Biochemist: The target is a putative sheath terminator protein: MLKIKPAAGKAIRDPLTMKLLASEGEEKPRNSFWIRRLAAGDVVEVGSTENTADDTDAAPKKRSKSK

The starting binder is a nanobody, numbered sequentially rather than by an antibody scheme: QVQLQESGGGLVQPGGSLRLSCAASGFTFSKVAMYWVRQAPEKGLEWVSVISSDGKRKYYADSVKGRFTVSRDNAKNTLYLQMNSLKPEDAAQYYCAKENDGGIYLEDLVRGQGTQVTVSS

The predicted pose of the binder on its target:
């Protein structure tokens, strides 16, 4: 699974579920669609840092990023 | 006609290293993202790595981060995968694959015939 969110200013629809990728990020399968979005810069990986990433899209999430 | 030819596989012990190469022809290599995918017996294709057409964006499966490095030489139409600290779970047929704009699944990628990597003590 890839944990990814839209890059700034992007809205990406999942072609299998037809739902938009959540702005805070979701886990998605490692398929050619999502990997292509990574390579193009349309999405970014989430959870690569050991410390909290500040995301101001909504109320700050304070859950641990240990996983 | 698109042709991808993987090489560099072999038998290594756990902790060993291999460097895979993929020679590409029949398309403009420098304009497409390239992938490494792998398949172990009785499993589906697993994505390993992607590198953008200009080489500036590189991504890896969590299982290989820190151990594998993808690179490309657009002047030689060649894709590489440096594999270090190999584990038994890395044993698979490794495929070089070309980006396919319309595909959703890894099986939709255009792949070569693959090169076998075997890891055993």
């Amino acid at each position: 699974m890839l944990k990814i969110k839209p890059a700034a200013g992007k809205a990406i629809r999942d072609p299998l579920t037809m739902k938009l990728l959540a702005s805070e990020g979701e886990e998605k399968p490692r398929n050619s669609f999502w990997i292509r979005r990574l390579a193009a810069g349309d999405v970014v990986e989430v959870g690569s840092t050991e410390n909290t990433a500040d995301d101001t899209d909504a109320a700050p999430k304070k859950r641990s990023k240990s996983k | 006609q698109v042709q991808l030819q993987e090489s560099g596989g072999g038998l290594v012990q756990p902790g060993g290293s291999l460097r895979l190469s993929c020679a590409a022809s029949g398309f403009t290599f420098s304009k497409v993202a390239m992938y490494w995918v792998r398949q172990a017996p009785e499993k589906g294709l697993e994505w390993v790595s992607v590198i953008s057409s200009d080489g500036k964006r590189k991504y890896y499966a969590d299982s290989v981060k820190g151990r594998f490095t993808v690179s490309r030489d657009n002047a030689k139409n060649t894709l590489y995968l440096q594999m270090n600290s190999l584990k038994p779970e890395d044993a698979a047929q490794y495929y070089c694959a070309k980006e396919n704009d319309g595909g959703i699944y890894l099986e939709d990628l255009v792949r070569g015939q693959g090169t076998q990597v075997t890891v055993s003590s």

Which part of the target are we looking at?

Structural biologist: A helical stretch carrying S32, F33, I35, R36, L38, A39 and A40, together with loop residues P15, L16, R30, N31 and G41 and strand residues L2 and E45. All structures and outcomes here are predictions, with no binding measurements behind them. The starting nanobody has no reliable placement on the target. It is our first incumbent, the best design so far, from which each mutant is made.

Biochemist: What happens with Y59L in CDR2 and L106G in CDR3?

Structural biologist: The calculation disfavors the pair. One change trades an aromatic ring for a branched chain, and the other removes a hydrophobic side chain. Neither design docks convincingly, so contacts cannot explain it.

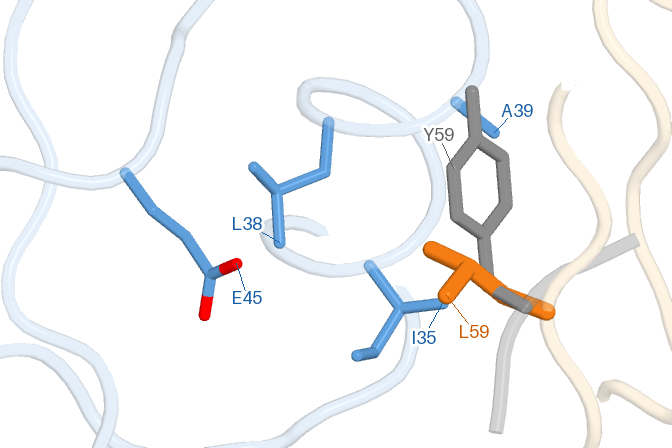
Y59L near target I35, L38, A39 and E45, with the old side chain gray, the new one orange and target residues blue. The close-ups each come from a single predicted structure, whose polar contacts are dashed; the text goes by what most predictions agree on, which may be fewer bonds.

Biochemist: And S52E, in CDR2?

Structural biologist: It is also disfavored. A small hydroxyl side chain becomes a longer, charged one, and the binder's position stays uncertain.

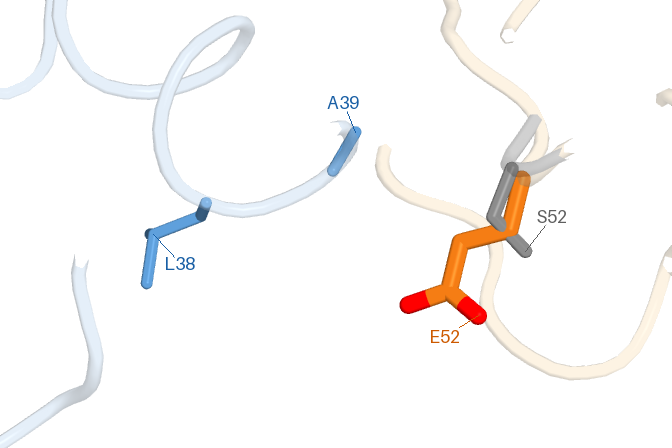
S52E near target L38 and A39, with the old binder laid onto the new pose.

Biochemist: What about D101P with G103S, in CDR3?

Structural biologist: That mutant is disfavored. Both changes should restrict the loop's backbone, but there is no dependable complex to interpret.

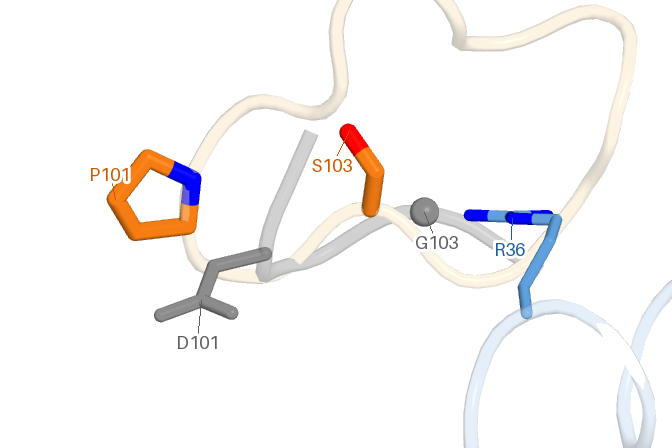
D101P and G103S near target R36, with the old binder laid onto the new pose.

Biochemist: How does I104V fare, in the same loop?

Structural biologist: The calculation disfavors it. Valine keeps the branching and is one carbon smaller; with the docking unresolved, the reason is unclear.

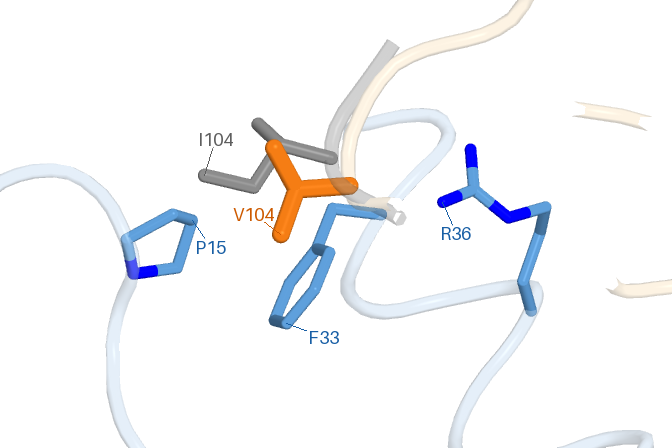
I104V near target P15, F33 and R36, with the old binder laid onto the new pose.

Biochemist: And L106F?

Structural biologist: The calculation is essentially indifferent. An aromatic ring in place of leucine leaves the placement unsettled, and the starting design remains the incumbent.

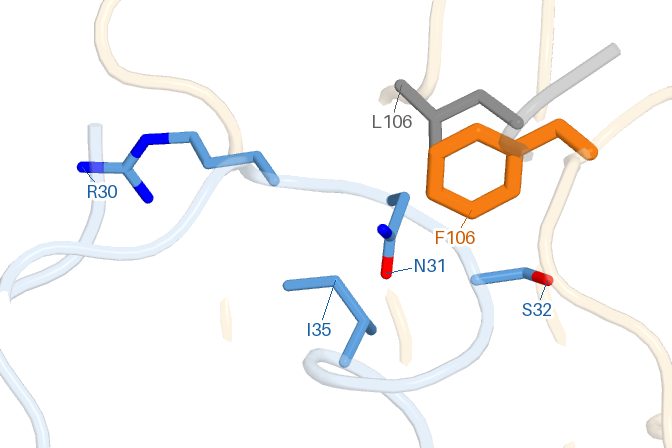
L106F near target R30, N31, S32 and I35.

Biochemist: What comes of D101E with G103S?

Structural biologist: This pair is favored and becomes the incumbent. A defined complex emerges, in which binder S103 hydrogen-bonds to target S32 and R36 through both its backbone and its hydroxyl, a group glycine lacks. Binder E101 only grazes R36. Serine plausibly helps anchor the loop, but it was disfavored alongside proline at 101, so that neighbor matters too.

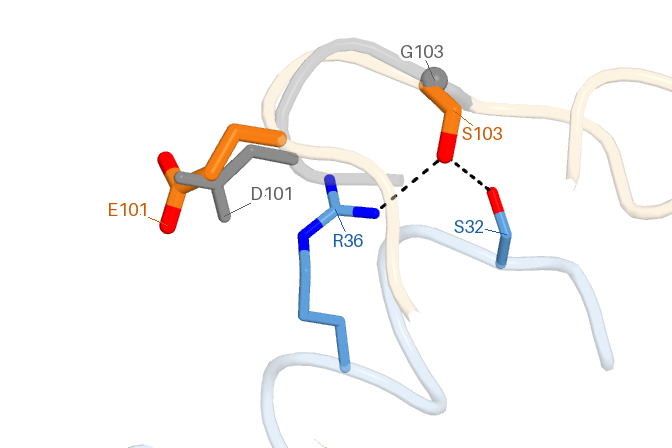
D101E and G103S near target S32 and R36.

Biochemist: What about S52G with G102Y?

Structural biologist: They are strongly disfavored. In the incumbent, binder S52 rests against target A39, and binder G102 brushes target R36. The mutant has no reliable placement, and this pairing cannot tell us which change is responsible.

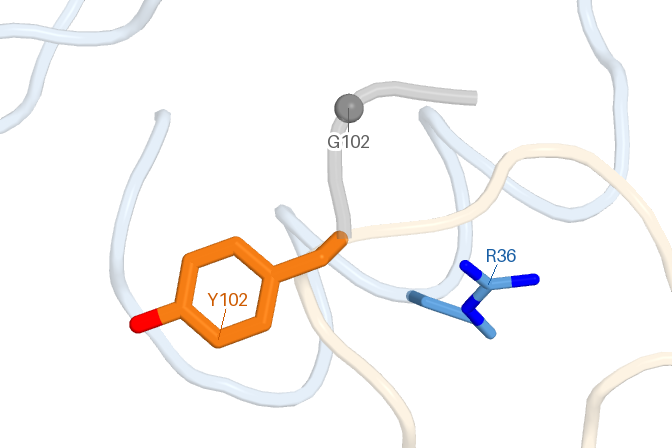
G102Y near target R36.

Biochemist: And R57W with Y59F, in CDR2?

Structural biologist: The calculation disfavors them heavily. Binder R57 lies against target A40 and G41, and binder Y59 against target L38 and E45. With a bulky ring replacing the flexible, charged arginine and the tyrosine hydroxyl gone, the docking becomes uncertain.

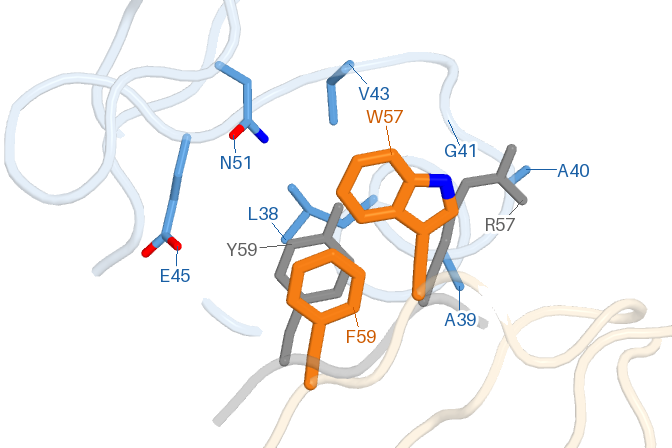
R57W and Y59F near target L38, A39, A40, G41 and E45.

Biochemist: What does G102Y do alone?

Structural biologist: It is strongly disfavored, and enough to unsettle the complex without S52G. Glycine makes only glancing contact with target R36, so I infer that the loop needs its small size or backbone freedom.

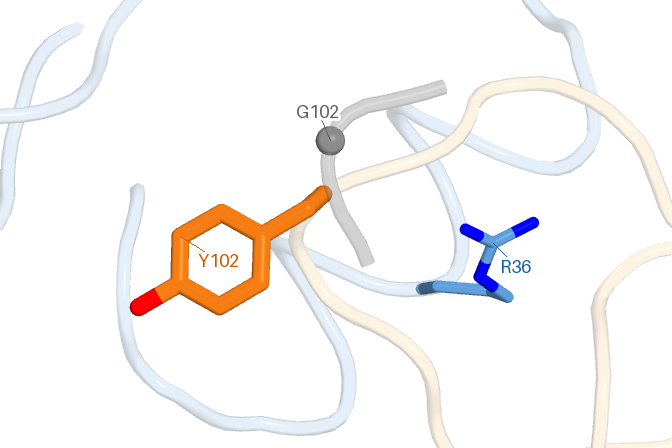
G102Y beside target R36.

Biochemist: How about E99D, in CDR3?

Structural biologist: The calculation favors it, and it is carried forward. Binder E99 leans on target R36; D99 keeps that contact and adds a salt bridge. The charge is unchanged, so the shorter chain probably positions the carboxylate better. Binder framework residue W47 also gains contact with target L2.

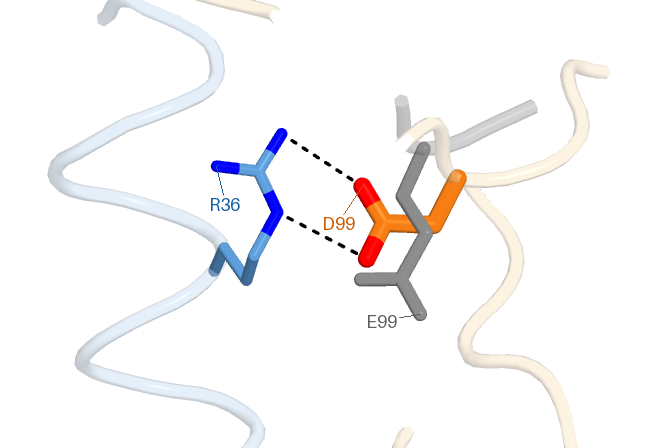
E99D near target R36.

Biochemist: And Y35R in CDR1, with S103D?

Structural biologist: That combination is sharply disfavored. Binder Y35 hydrogen-bonds to the backbone of target S32 and sits against target I35, while binder S103 bonds to target S32 and R36. Both neutral hydroxyl-bearing residues become charged, and no trustworthy placement survives. Either change could be responsible.

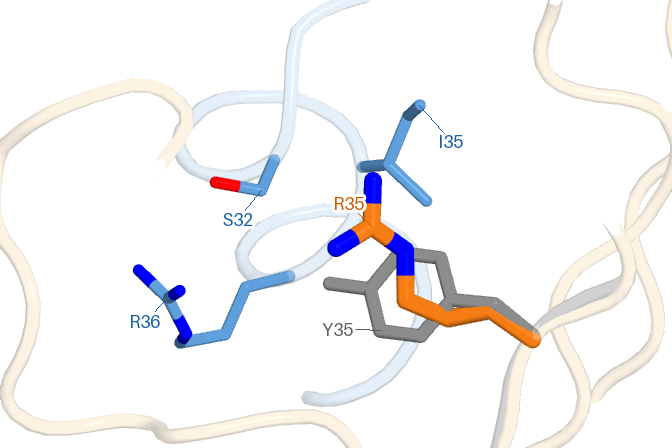
Y35R near target S32, I35 and R36, with the mutant laid onto the incumbent's pose.

Biochemist: What about E101D, restoring the original residue?

Structural biologist: It is disfavored. In this incumbent, the backbone of binder E101 hydrogen-bonds to target R36, whereas D101 makes no consistent target contact. Since that bond uses the backbone, the shorter side chain may act indirectly, through loop shape.

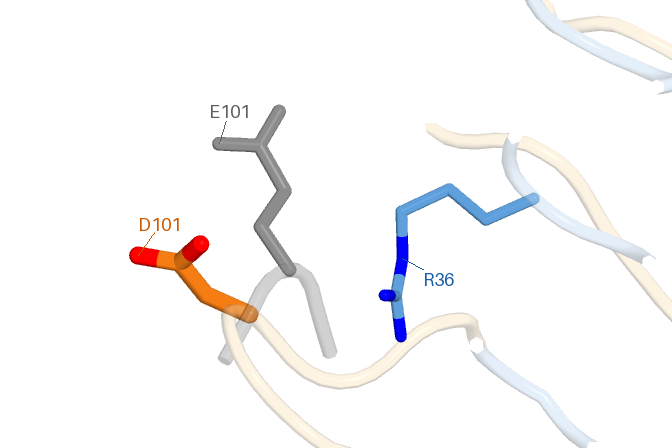
E101D near target R36.

Biochemist: And Y59N?

Structural biologist: The calculation strongly disfavors it. Binder Y59 lies across target L38 and E45, and with asparagine the complex is no longer well defined. A small amide probably cannot replace the ring's broad packing surface.

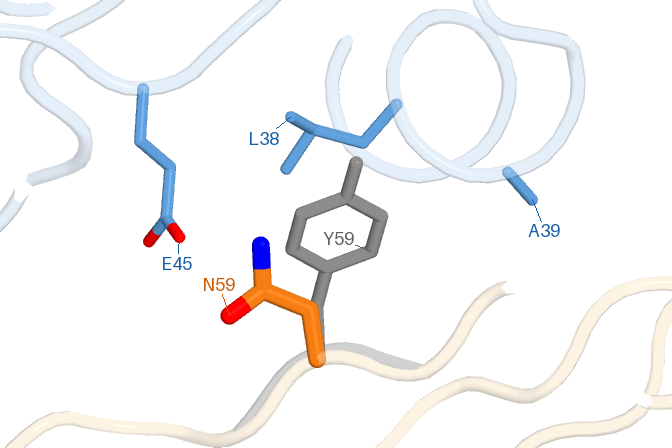
Y59N near target L38, A39 and E45, with the mutant laid onto the incumbent's pose.

Biochemist: How do S53Q in CDR2 and N100L in CDR3 fare?

Structural biologist: They are favored, and both enter the incumbent. Binder position 53 has no persistent target contact before or after, and position 100 keeps its backbone hydrogen bond to target R36. Binder I104 even loses a backbone-to-backbone bond with target F33. The contacts do not explain the gain, and neither change can be credited alone.

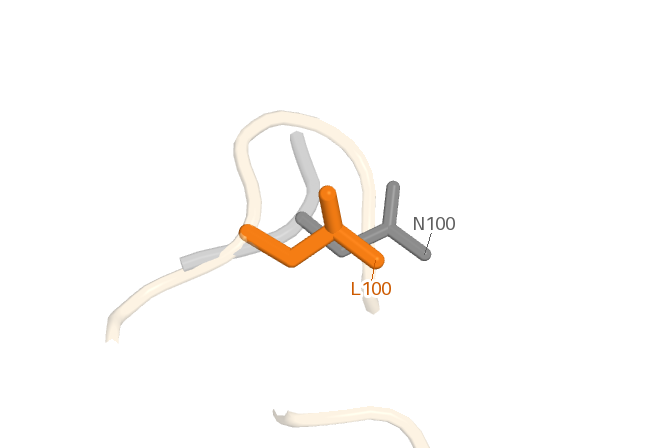
N100L, with no target residue close enough to be drawn.

Biochemist: What about K56S in CDR2, with E101P?

Structural biologist: This mutant is heavily disfavored. Neither residue at binder position 56 steadily engages the target. Binder E101 by now forms a salt bridge with target R36; proline cannot, and its backbone bonds to target R37 as the binder shifts. Binder Y35 leaves target S32 and I35 for R36, which binder V50 also meets, and binder W47 trades target L2 for S32. Lost charge or a stiffer loop may drive the rearrangement.

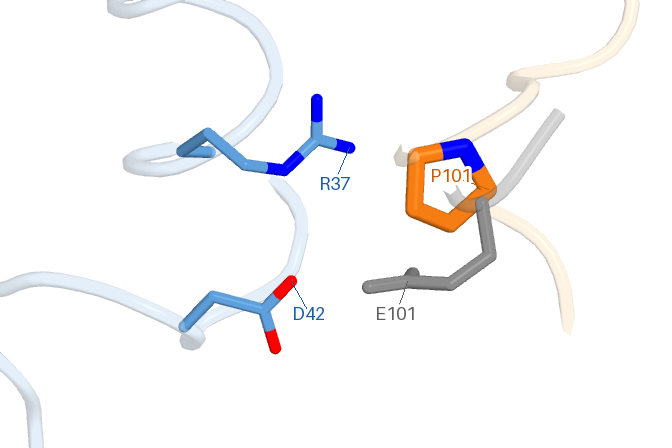
E101P near target R37 and D42, with the old binder laid onto the new pose.

Biochemist: And R57S with Y59E?

Structural biologist: The calculation disfavors them by a wide margin. Binder R57 covers target A39, A40 and G41, and binder Y59 covers target L38 and E45; the mutant cannot be placed reliably. Both side chains shrink, and the new glutamate might repel E45.

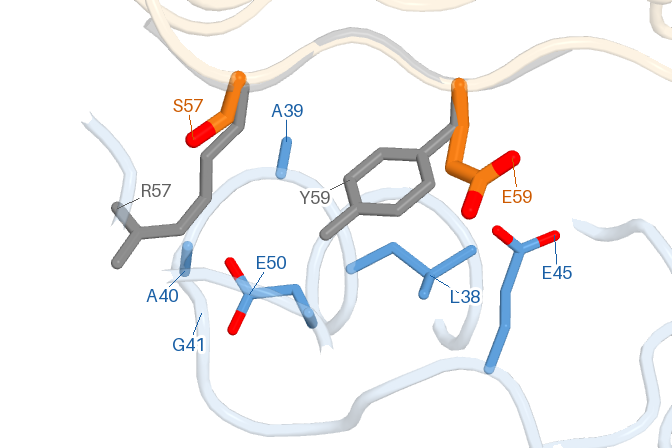
R57S and Y59E near target L38, A39, A40, G41 and E45, with the mutant laid onto the incumbent's pose.

Biochemist: What happens with A33M in CDR1 and I104L?

Structural biologist: They are strongly disfavored. Binder A33 just reaches target A39, whereas methionine presses against R36, A39 and A40. Leucine at binder 104 keeps target P15 but exchanges L16 for F33, and its backbone bonds to the backbone of target S32 but no longer to the side chain. Binder Y35 loses its S32 bond, and target A39 meets binder Y59 instead of S52. The new packing may come at the expense of hydrogen bonding.

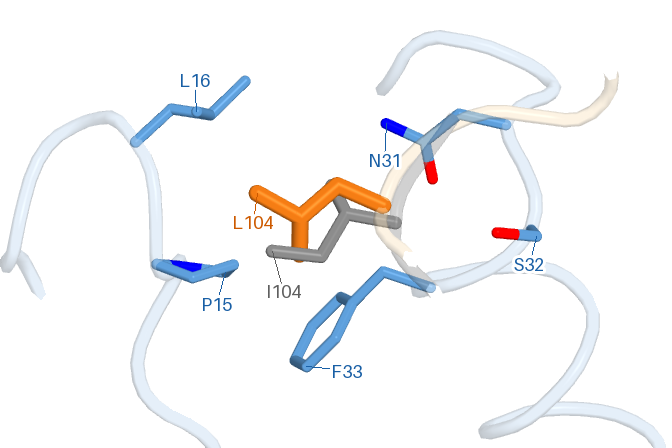
I104L near target P15, L16, N31, S32 and F33.

Biochemist: How about Y35H with R57N?

Structural biologist: The calculation sharply disfavors the pair. Shorter side chains replace the tyrosine at target S32 and I35 and the arginine along target A39 to G41, and the docking becomes unreliable. Insufficient reach at either position is a plausible cause.

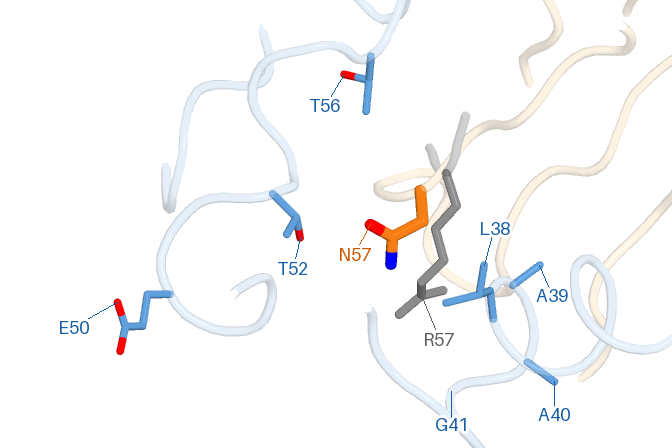
R57N near target L38, A39, A40 and G41.

Biochemist: And E101W with S103D?

Structural biologist: They are strongly disfavored, with no dependable complex. Tryptophan cannot make binder E101's salt bridge to target R36. Aspartate might attract that arginine, but it lacks the donor hydroxyl that binder S103 places between target S32 and R36. The effects cannot be separated.

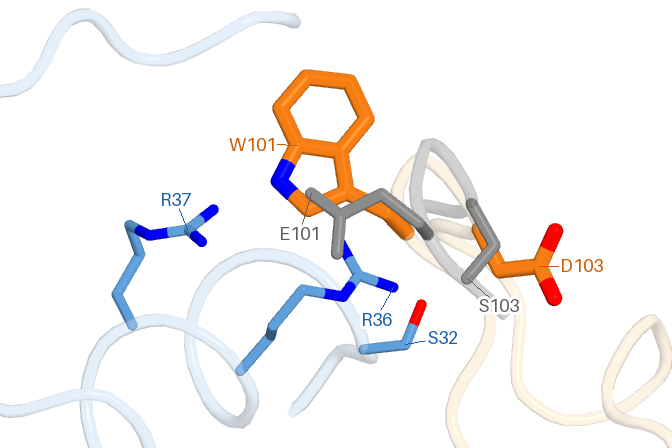
E101W and S103D near target S32, R36 and R37, with the mutant laid onto the incumbent's pose.

Biochemist: Which design is best overall?

Structural biologist: The one carrying S53Q, E99D, N100L, D101E and G103S. The calculation strongly favors it over the start, with moderate confidence in its interface. Its sequence is: QVQLQESGGGLVQPGGSLRLSCAASGFTFSKVAMYWVRQAPEKGLEWVSVISQDGKRKYYADSVKGRFTVSRDNAKNTLYLQMNSLKPEDAAQYYCAKDLEGSIYLEDLVRGQGTQVTVSS

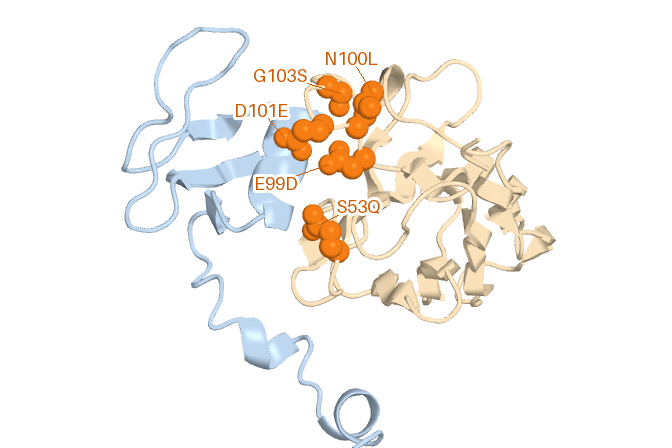
The final complex, with the target pale blue, the binder pale orange and side chains that differ from the start as orange spheres.

Biochemist: So what does this target want from a binder?

Structural biologist: The predictions favor a CDR3 that surrounds target R36 and S32 with polar partners: aspartate at 99 and glutamate at 101 for salt bridges to R36, serine at 103 for hydrogen bonds to both, and backbone bonds from 100, 104 and 105. Length matters as well as charge, with the shorter acid preferred at 99 and the longer at 101.

Around that center, they favor keeping large side chains for packing: binder Y35 on target I35, binder I104 on target P15 and L16, binder R57 along target A39 to G41, and binder Y59 on target L38 and E45. The framework joins in, with W47 against target L2, R30 and I35, and K65 in a salt bridge with target E45.

The clearest changes to avoid are tyrosine for the binder's glycine at 102 and asparagine for its tyrosine at 59. Proline at 101, aspartate at 103 and replacements at 35 or 57 are also disfavored, although that evidence comes only from paired changes.